Side-chain swaps in a minibinder against a Leifsonia helix-turn-helix protein

The target is a helix-turn-helix domain-containing protein from Leifsonia, or possibly one domain of it.

Target sequence: MRSFLSVNEAADELRVQPRTVRDYIRSGRLAATRIGKQYRIRVEDLRLLTGAPASAPTTVAGDGAATTATVILDIDAHDSSIAERLTTLVTAQGFVSGVDAHLSRAAGSRTLRVILSGSAGSVLEAASTIHRAVEAIHA

Starting binder sequence: MEKKLIKEFNKVIKEKSKEARKLFKEYEKNPGKNKKEYKKKLILLYVELLEIALKFMRELEKNRASEKTKESFKRIMKAPFKKIKELIDKV

Structure prediction before any mutation:
């Protein structure tokens, strides 16, 4: 039978402060049901949190893939035309592969950071394709 | 018109698939001498098709296409993109 824990009980189980548990709930790392002003946390959801380090958001939306991956590509985008083309390429490749692709640029940097996450097979394939495309565009 | 957009995309993907097969066939006539050049041409063709696919996806979004239509669009892309990637790997 399923059992439920309060925030305080979950905090005791995780060996953290209750505030930390509430932060996990607010961030979506820990599923909880709200009844009035109280949270009820399923024991099975707590076990998922402790069994899987919650550093990567890949498995939250995942389809139960056995292996997940996160790959970071830092691509030289010294030209605004190249940066625009790379942004389009990465966005399209993420769409085609079903991989989460996040792009960012550090302040003052000419480097475009691409973070790919999802199933390992899809991520590695997408990363390889993007790399080969970058080399072809720069040549 | 979602149906018209899907039909137009199908036409483009067929044209690019044909171009990719033509490039690979030309490579096969003299493998090894122009390997780098043909591999680059196939990769750039793949990139061009990705750019076109994103343009069509954005048009579908702009026209408020259903999730079912968006999934149909993704399904249409799977085999041709996989095939062109296989040709790239063979070079």
């Amino acid at each position: 039978m399923r059992s439920f824990l309060s925030v305080n009980e979950a905090a005791d189980e995780l060996r953290v402060q209750p505030r930390t548990v509430r932060d996990y709930i607010r961030s979506g790392r820990l599923a909880a049901t709200r009844i009035g002003k109280q949270y009820r946390i399923r024991v099975e959801d707590l076990r998922l949190l402790t069994g899987a380090p919650a550093s990567a958001p890949t498995t939250v939306a995942g389809d139960g893939a056995a292996t997940t991956a996160t790959v970071i590509l830092d691509i030289d985008a010294h030209d605004s035309s190249i940066a625009e083309r790379l942004t389009t390429l990465v966005t399209a490749q993420g769409f085609v592969s079903g991989v989460d692709a996040h792009l960012s640029r550090a302040a003052g940097s000419r480097t475009l950071r691409v973070i790919l996450s999802g199933s390992a097979g899809s991520v590695l394939e997408a990363a390889s394709t993007i790399h080969r495309a970058v080399e072809a565009i720069h040549a | 018109m979602e149906k018209k957009l899907i039909k137009e995309f199908n036409k483009v993907i067929k044209e690019k698939s044909k171009e990719a097969r033509k490039l690979f066939k030309e490579y096969e006539k003299n493998p090894g001498k122009n390997k780098k050049e043909y591999k680059k041409k196939l990769i750039l063709l793949y990139v061009e098709l990705l750019e076109i696919a994103l343009k069509f996806m954005r048009e579908l979004e702009k026209n408020r296409a259903s999730e079912k239509t968006k999934e149909s669009f993704k399904r249409i892309m799977k085999a041709p993109f996989k095939k062109i990637k296989e040709l790239i790997d063979k070079v």

All structures and effects described here come from comparing computed models, and none has been measured.

The first mutant is Tyr38Lys/Lys85Met. Binder Tyr38, in helix 2, has no steady contact with the target. Binder Lys85, in helix 3, forms a salt bridge with target Glu125 and a hydrogen bond to Thr129, but also lies near the like charge of Arg132. The pair is predicted to improve binding and becomes the current lead. Lys38 makes no contact, while Met85 packs against target Thr129. Removing the repulsion may outweigh losing the polar bonds, although neither swap is tested alone.

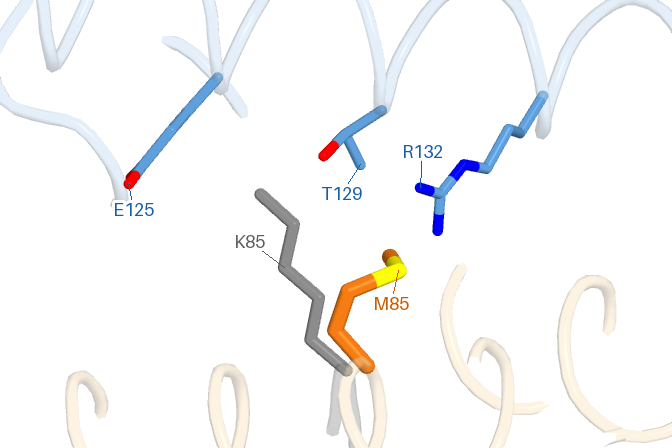
Lys85Met beside target Glu125, Thr129 and Arg132, with the old side chain gray, the new one orange and target residues blue. Throughout, dashed lines are the polar contacts of just the one model drawn; only those that persist from model to model count as bonds in the text.

The lead is next changed by Asn10Lys, at a helix 1 position that does not engage the target. What follows is a large predicted impairment, and the swap is dropped. The model no longer places the binder with confidence, which the contacts do not explain.

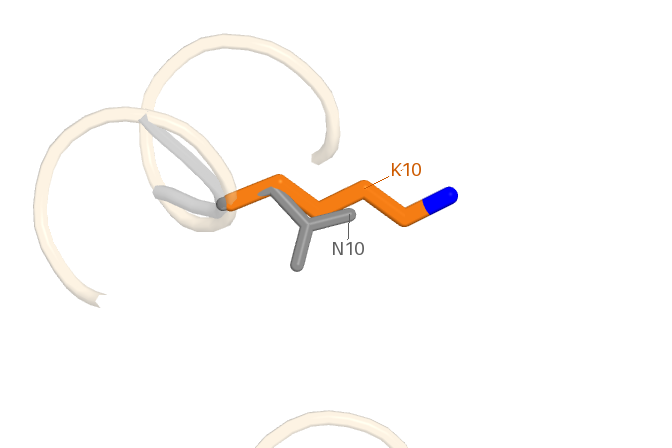
Asn10Lys overlaid on the lead's pose, with no target residue close enough to draw.

Glu26Ala/Arg58Asn replaces charged residues in binder helices 1 and 2, neither in steady contact with the target. This mutant shows poorer predicted binding and is set aside. The new residues make no contacts either, so the cause is unclear.

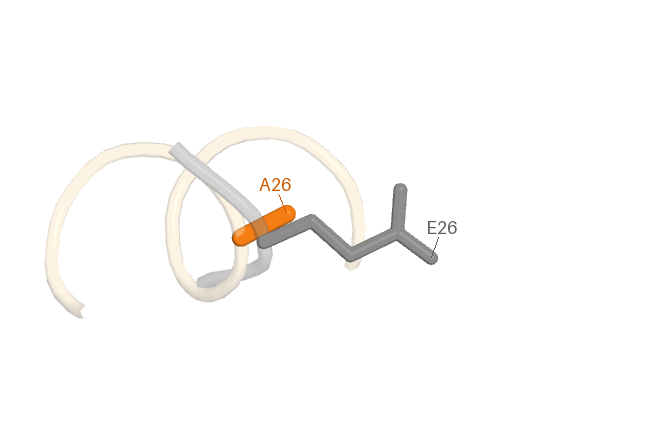
Glu26Ala, with no target residue in range.

Ile84Val shortens a helix 3 side chain that lies off the interface. The mutant is expected to bind about as strongly as the current lead, which stays. Val84 is also off the interface, so the lost carbon probably matters little.

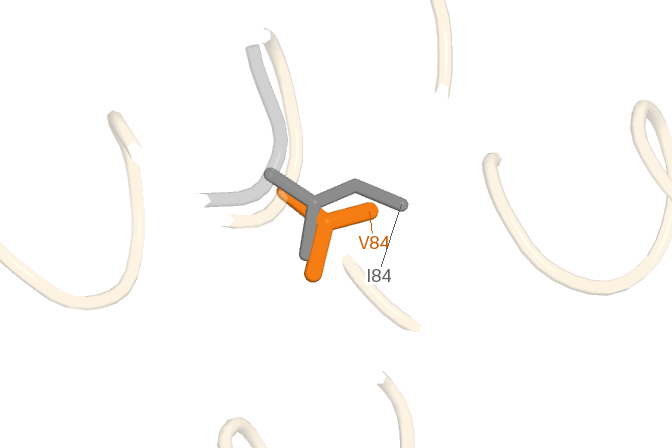
Ile84Val, with no target residue nearby.

Glu51Phe replaces a helix 2 residue that forms a salt bridge with target Arg85 and rests against Thr88. It greatly weakens predicted binding and is rejected. No reliable pose emerges. Phenylalanine cannot supply the negative charge that pairs with arginine, and its ring may fit this polar site badly.

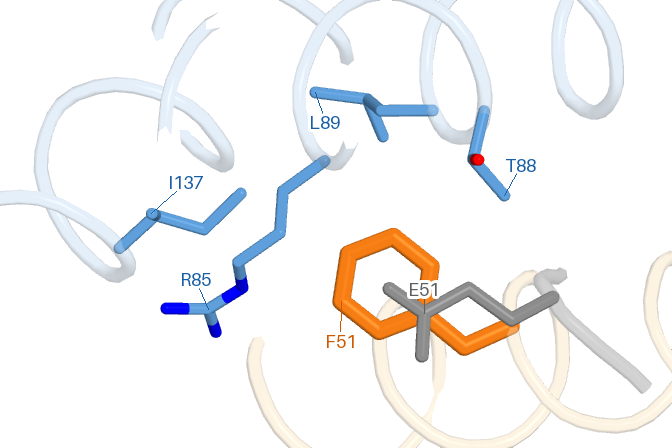
Glu51Phe with target Arg85, Thr88, Leu89 and Ile137.

The binder is then changed by Phe81Val, in helix 3, where the ring packs against target Val96. The computed result is impaired binding, and Phe81 stays. Val81 still reaches target Val96, but binder Leu50 loses its own contact with that residue. The larger ring may help hold this hydrophobic cluster together.

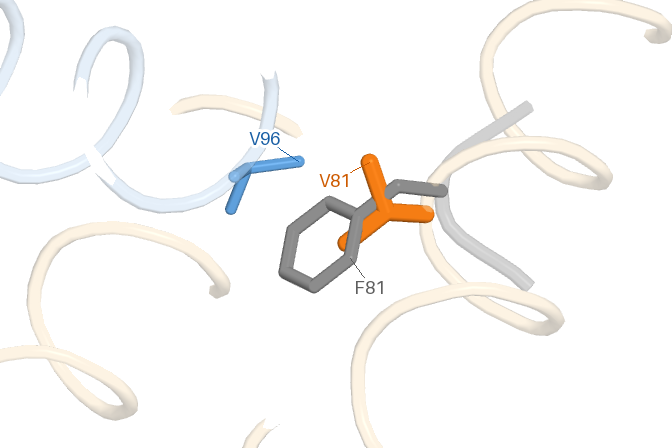
Phe81Val beside target Val96.

Lys40Arg alters a helix 2 residue that lies against target Ala136 and Ala139 and hydrogen-bonds to the backbone of Ala139. The mutant shows better predicted binding and becomes the current lead. Arg40 keeps these contacts and adds a hydrogen bond to the backbone of target Ala136. Its guanidinium group offers several donors, which probably suits the carbonyls exposed where the target helix ends.

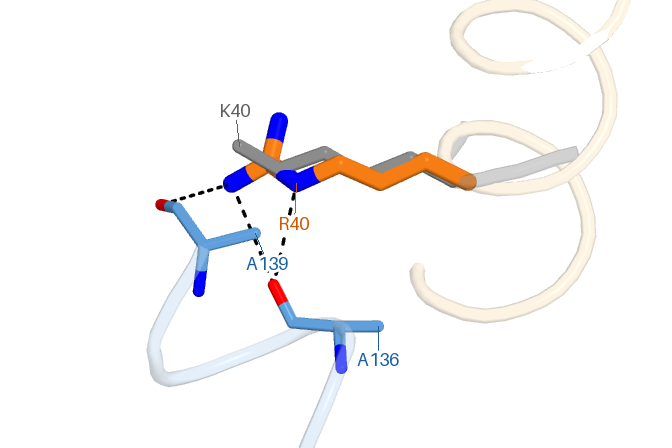
Lys40Arg with target Ala136 and Ala139.

Ala53Tyr puts a large ring at a helix 2 position where alanine has no steady target contact. The mutant is predicted to bind far less strongly than the current lead and is discarded. Tyr53 finds no partner, and the binder shifts. Its Arg40 and Ile43 now touch target Ile137, and its Leu44 touches target Arg85, while Arg40 loses its packing against Ala136 and Ala139 and its hydrogen bond to Ala136. The ring apparently cannot be accommodated with the neighbors it has here.

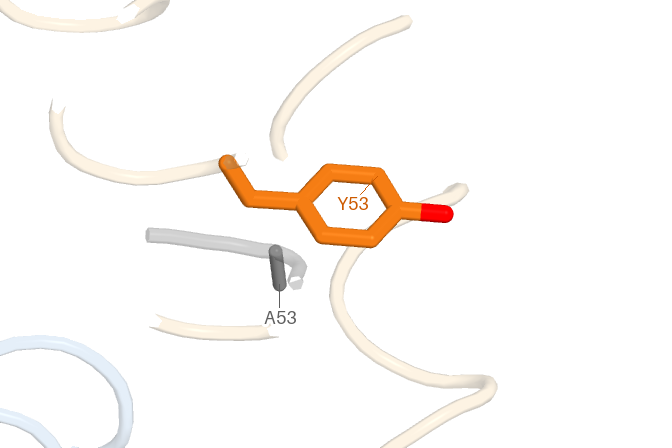
Ala53Tyr, with no target residue close enough to draw.

Ile43Ala/Leu44Pro changes two helix 2 residues that both pack against target Ala136, with Leu44 also reaching Ile137. The pair sharply weakens predicted binding and is not kept. The binder's placement becomes uncertain. Alanine removes hydrophobic surface and proline disrupts helical hydrogen bonding, so either could be responsible.

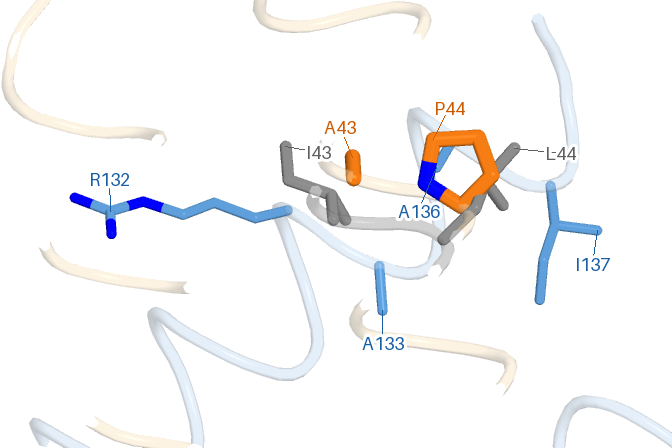
Ile43Ala/Leu44Pro with target Arg132, Ala133, Ala136 and Ile137.

The lead is now changed by Glu26Ala alone, at the helix 1 site away from the target. What follows is a predicted enhancement, and this mutant becomes the current lead. Ala26 makes no contact, so any benefit is presumably indirect, perhaps through alanine's preference for helices. The result casts suspicion on Arg58Asn in the earlier pair, although the lead has since gained Arg40.

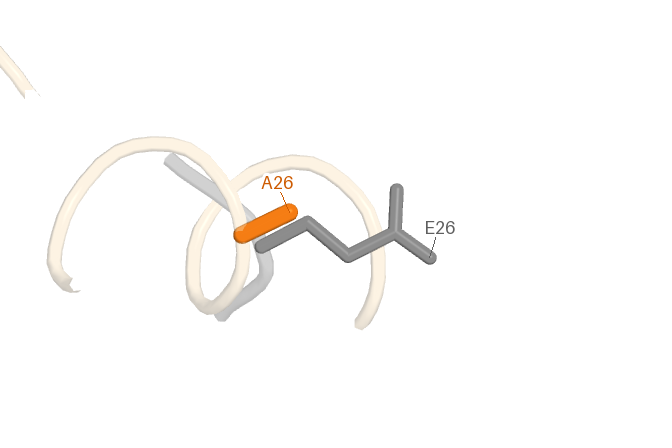
Glu26Ala as a single swap, with no target residue in range.

Phe9Val/Ala53Tyr/Met57Lys combines swaps in helices 1 and 2. Binder Phe9 and Ala53 make no steady target contact, whereas Met57 packs against target Phe95. The mutant shows better computed binding, and all three swaps enter the current lead. Val9 stays off the interface, Lys57 still lies against target Phe95, and Tyr53 now covers Ala92, Phe95 and Val96. Binder Ile43, Lys74 and Met77 lose contacts with target Ala133, Phe95 and Val96, respectively. An aromatic ring suits this hydrophobic patch, yet the same tyrosine fared very poorly before. The smaller Val9 or flexible Lys57 may make room for it, but no swap can be credited separately.

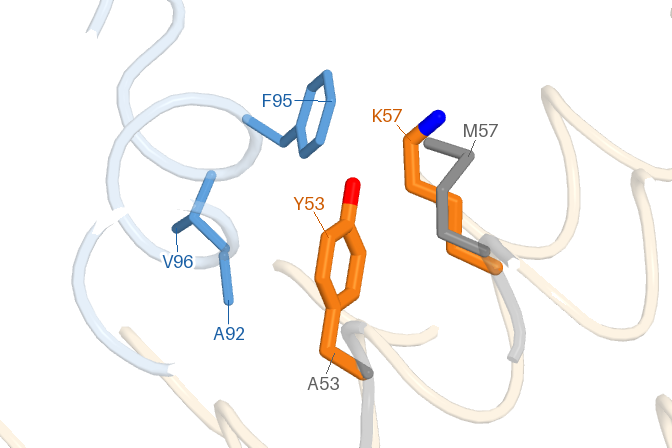
Ala53Tyr and Met57Lys with target Ala92, Phe95 and Val96.

Asn10Lys/Glu28Leu/Arg64Gly alters two helix 1 residues and a loop residue, none engaging the target. The mutant is expected to bind about as strongly as the current lead and is not adopted. The replacements make no contacts. Lys10 is tolerated here, so its earlier penalty seems to depend on the surrounding sequence.

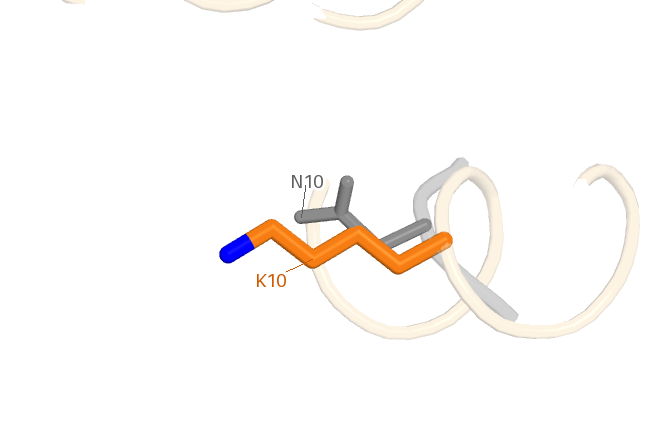
Asn10Lys, with no target residue nearby.

Lys11Ala removes a helix 1 charge that has no partner on the target. It has essentially no effect on predicted binding, and the lead stands. Ala11 is likewise out of contact, consistent with a position that contributes little.

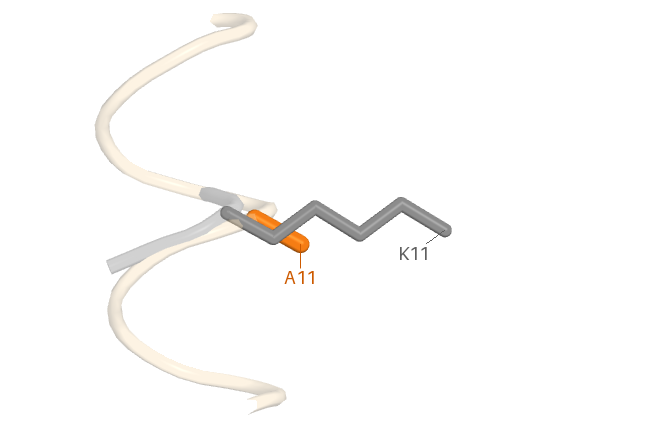
Lys11Ala, with no target residue in range.

The binder is changed by Leu45Ile, at a helix 2 position without steady target contact. No net effect is predicted, and Leu45 is retained. Isoleucine also stays clear of the target, and its similar size and hydrophobicity probably preserve the local packing.

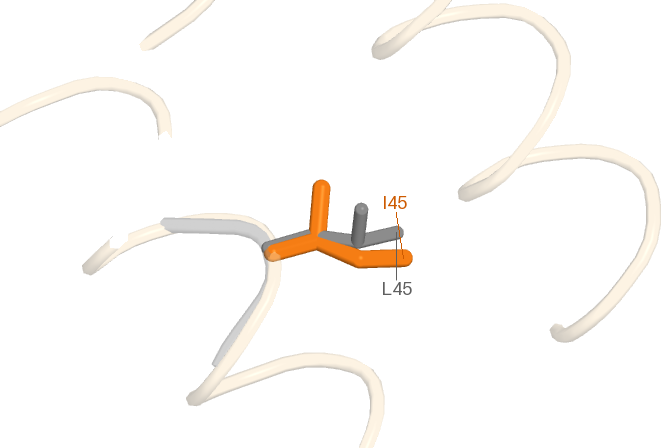
Leu45Ile, with no target residue close enough to draw.

Lys41Arg changes the neighbor of binder Arg40, a lysine that does not engage the target. The mutant shows about the same modelled binding and is not carried forward. Arg41 gains no contact, suggesting that arginine helps at position 40 because acceptors lie within reach there.

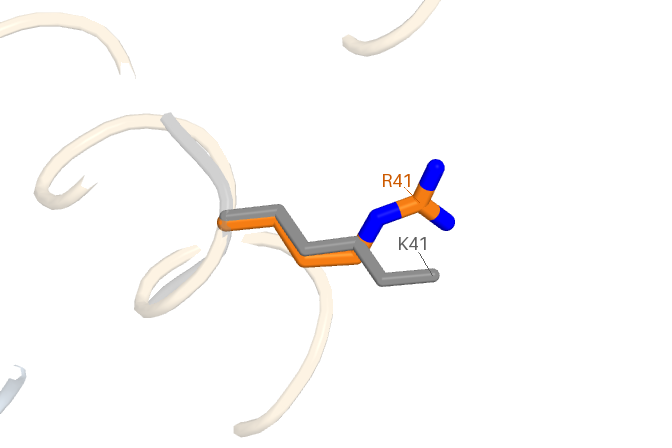
Lys41Arg, with no target residue nearby.

Leu50Tyr/Pro80Ala/Asp89Asn spans helices 2 and 3. Binder Leu50 packs against target Leu89, Ala92 and Gln93, binder Pro80 has no steady contact, and binder Asp89 forms a salt bridge with target Arg132. The mutant is predicted to bind far less strongly than the current lead and is rejected. It has no dependable pose. Tyrosine may crowd the leucine site, asparagine gives up the charge pairing, and losing proline may reshape helix 3, but these effects cannot be separated.

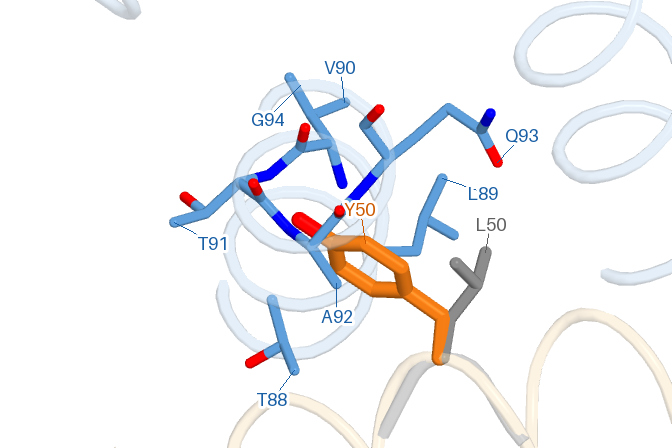
Leu50Tyr overlaid on the lead's pose, with target residues Thr88 through Gly94.

Lys90Ala trims a helix 3 residue that makes no steady target contact. It leaves predicted binding about the same, and the lead is unchanged. Ala90 also touches nothing on the target, so this charge appears dispensable.

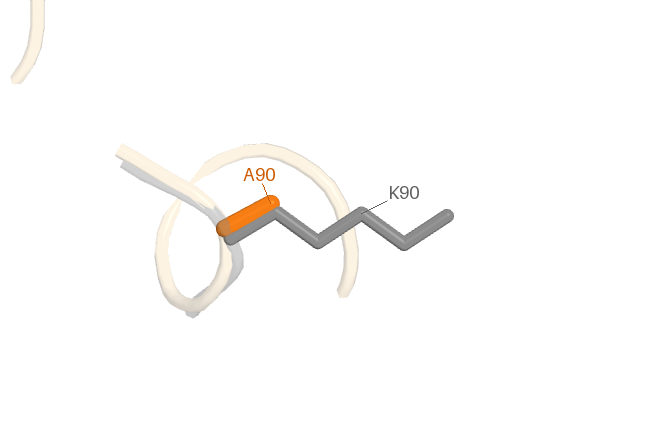
Lys90Ala, with no target residue in range.

The binder is changed by Leu50Lys/Glu51Asp. Its Leu50 sits against target Leu89, Ala92 and Gln93, and its Glu51 contacts target Thr88 and pairs with Arg85. A severe predicted impairment follows, and the pair is dropped. The model cannot settle on a pose. Lysine would put a charge into a largely hydrophobic site, and aspartate may be too short to reach the arginine; either or both could account for the loss.

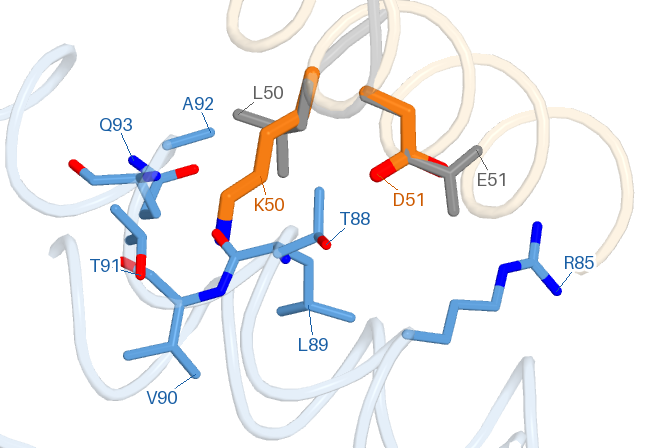
Leu50Lys/Glu51Asp overlaid on the lead's pose, with target Arg85 and Thr88 through Gln93.

The best design overall is therefore the lead established by Phe9Val/Ala53Tyr/Met57Lys, which also carries Glu26Ala, Tyr38Lys, Lys40Arg and Lys85Met. It is predicted to bind far better than the starting design, through a confidently modelled interface.

Final binder sequence: MEKKLIKEVNKVIKEKSKEARKLFKAYEKNPGKNKKEKKRKLILLYVELLEIYLKFKRELEKNRASEKTKESFKRIMKAPFKKIMELIDKV

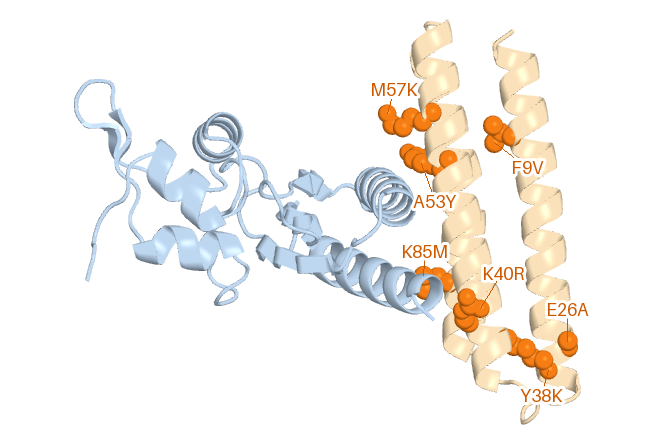
The final complex, with the target pale blue, the binder pale orange and side chains that differ from the start as orange spheres.

The predictions favor a binder that lays hydrophobic side chains along the target's helices, mostly from helix 2. Binder Ile43, Leu44 and Val47 together cover target Ala133, Ala136 and Ile137, while binder Leu50 and Leu54 cover the face running from target Thr88 to Phe95. Binder Tyr46 packs against target Thr129 and hydrogen-bonds to Gln93. Near target Phe95 and Val96, the models prefer phenylalanine to valine at binder position 81, and favor Tyr53 only as tested alongside Val9 and Lys57.

Around this core, the predictions favor binder Glu51 and Asp89 opposite target Arg85 and Arg132, and binder Arg40 donating a hydrogen bond to the target backbone at Ala136. A neutral methionine at binder position 85, near target Arg132, also appears suitable, though it arrives with Lys38. The models disfavor a ring at position 51 and mutants that shrink or disrupt positions 43 and 44 or put bulk or charge at 50, although the latter changes are seen only in combination. Swaps away from the interface are often neutral, but positions 10 and 26 show that they too can alter predicted binding.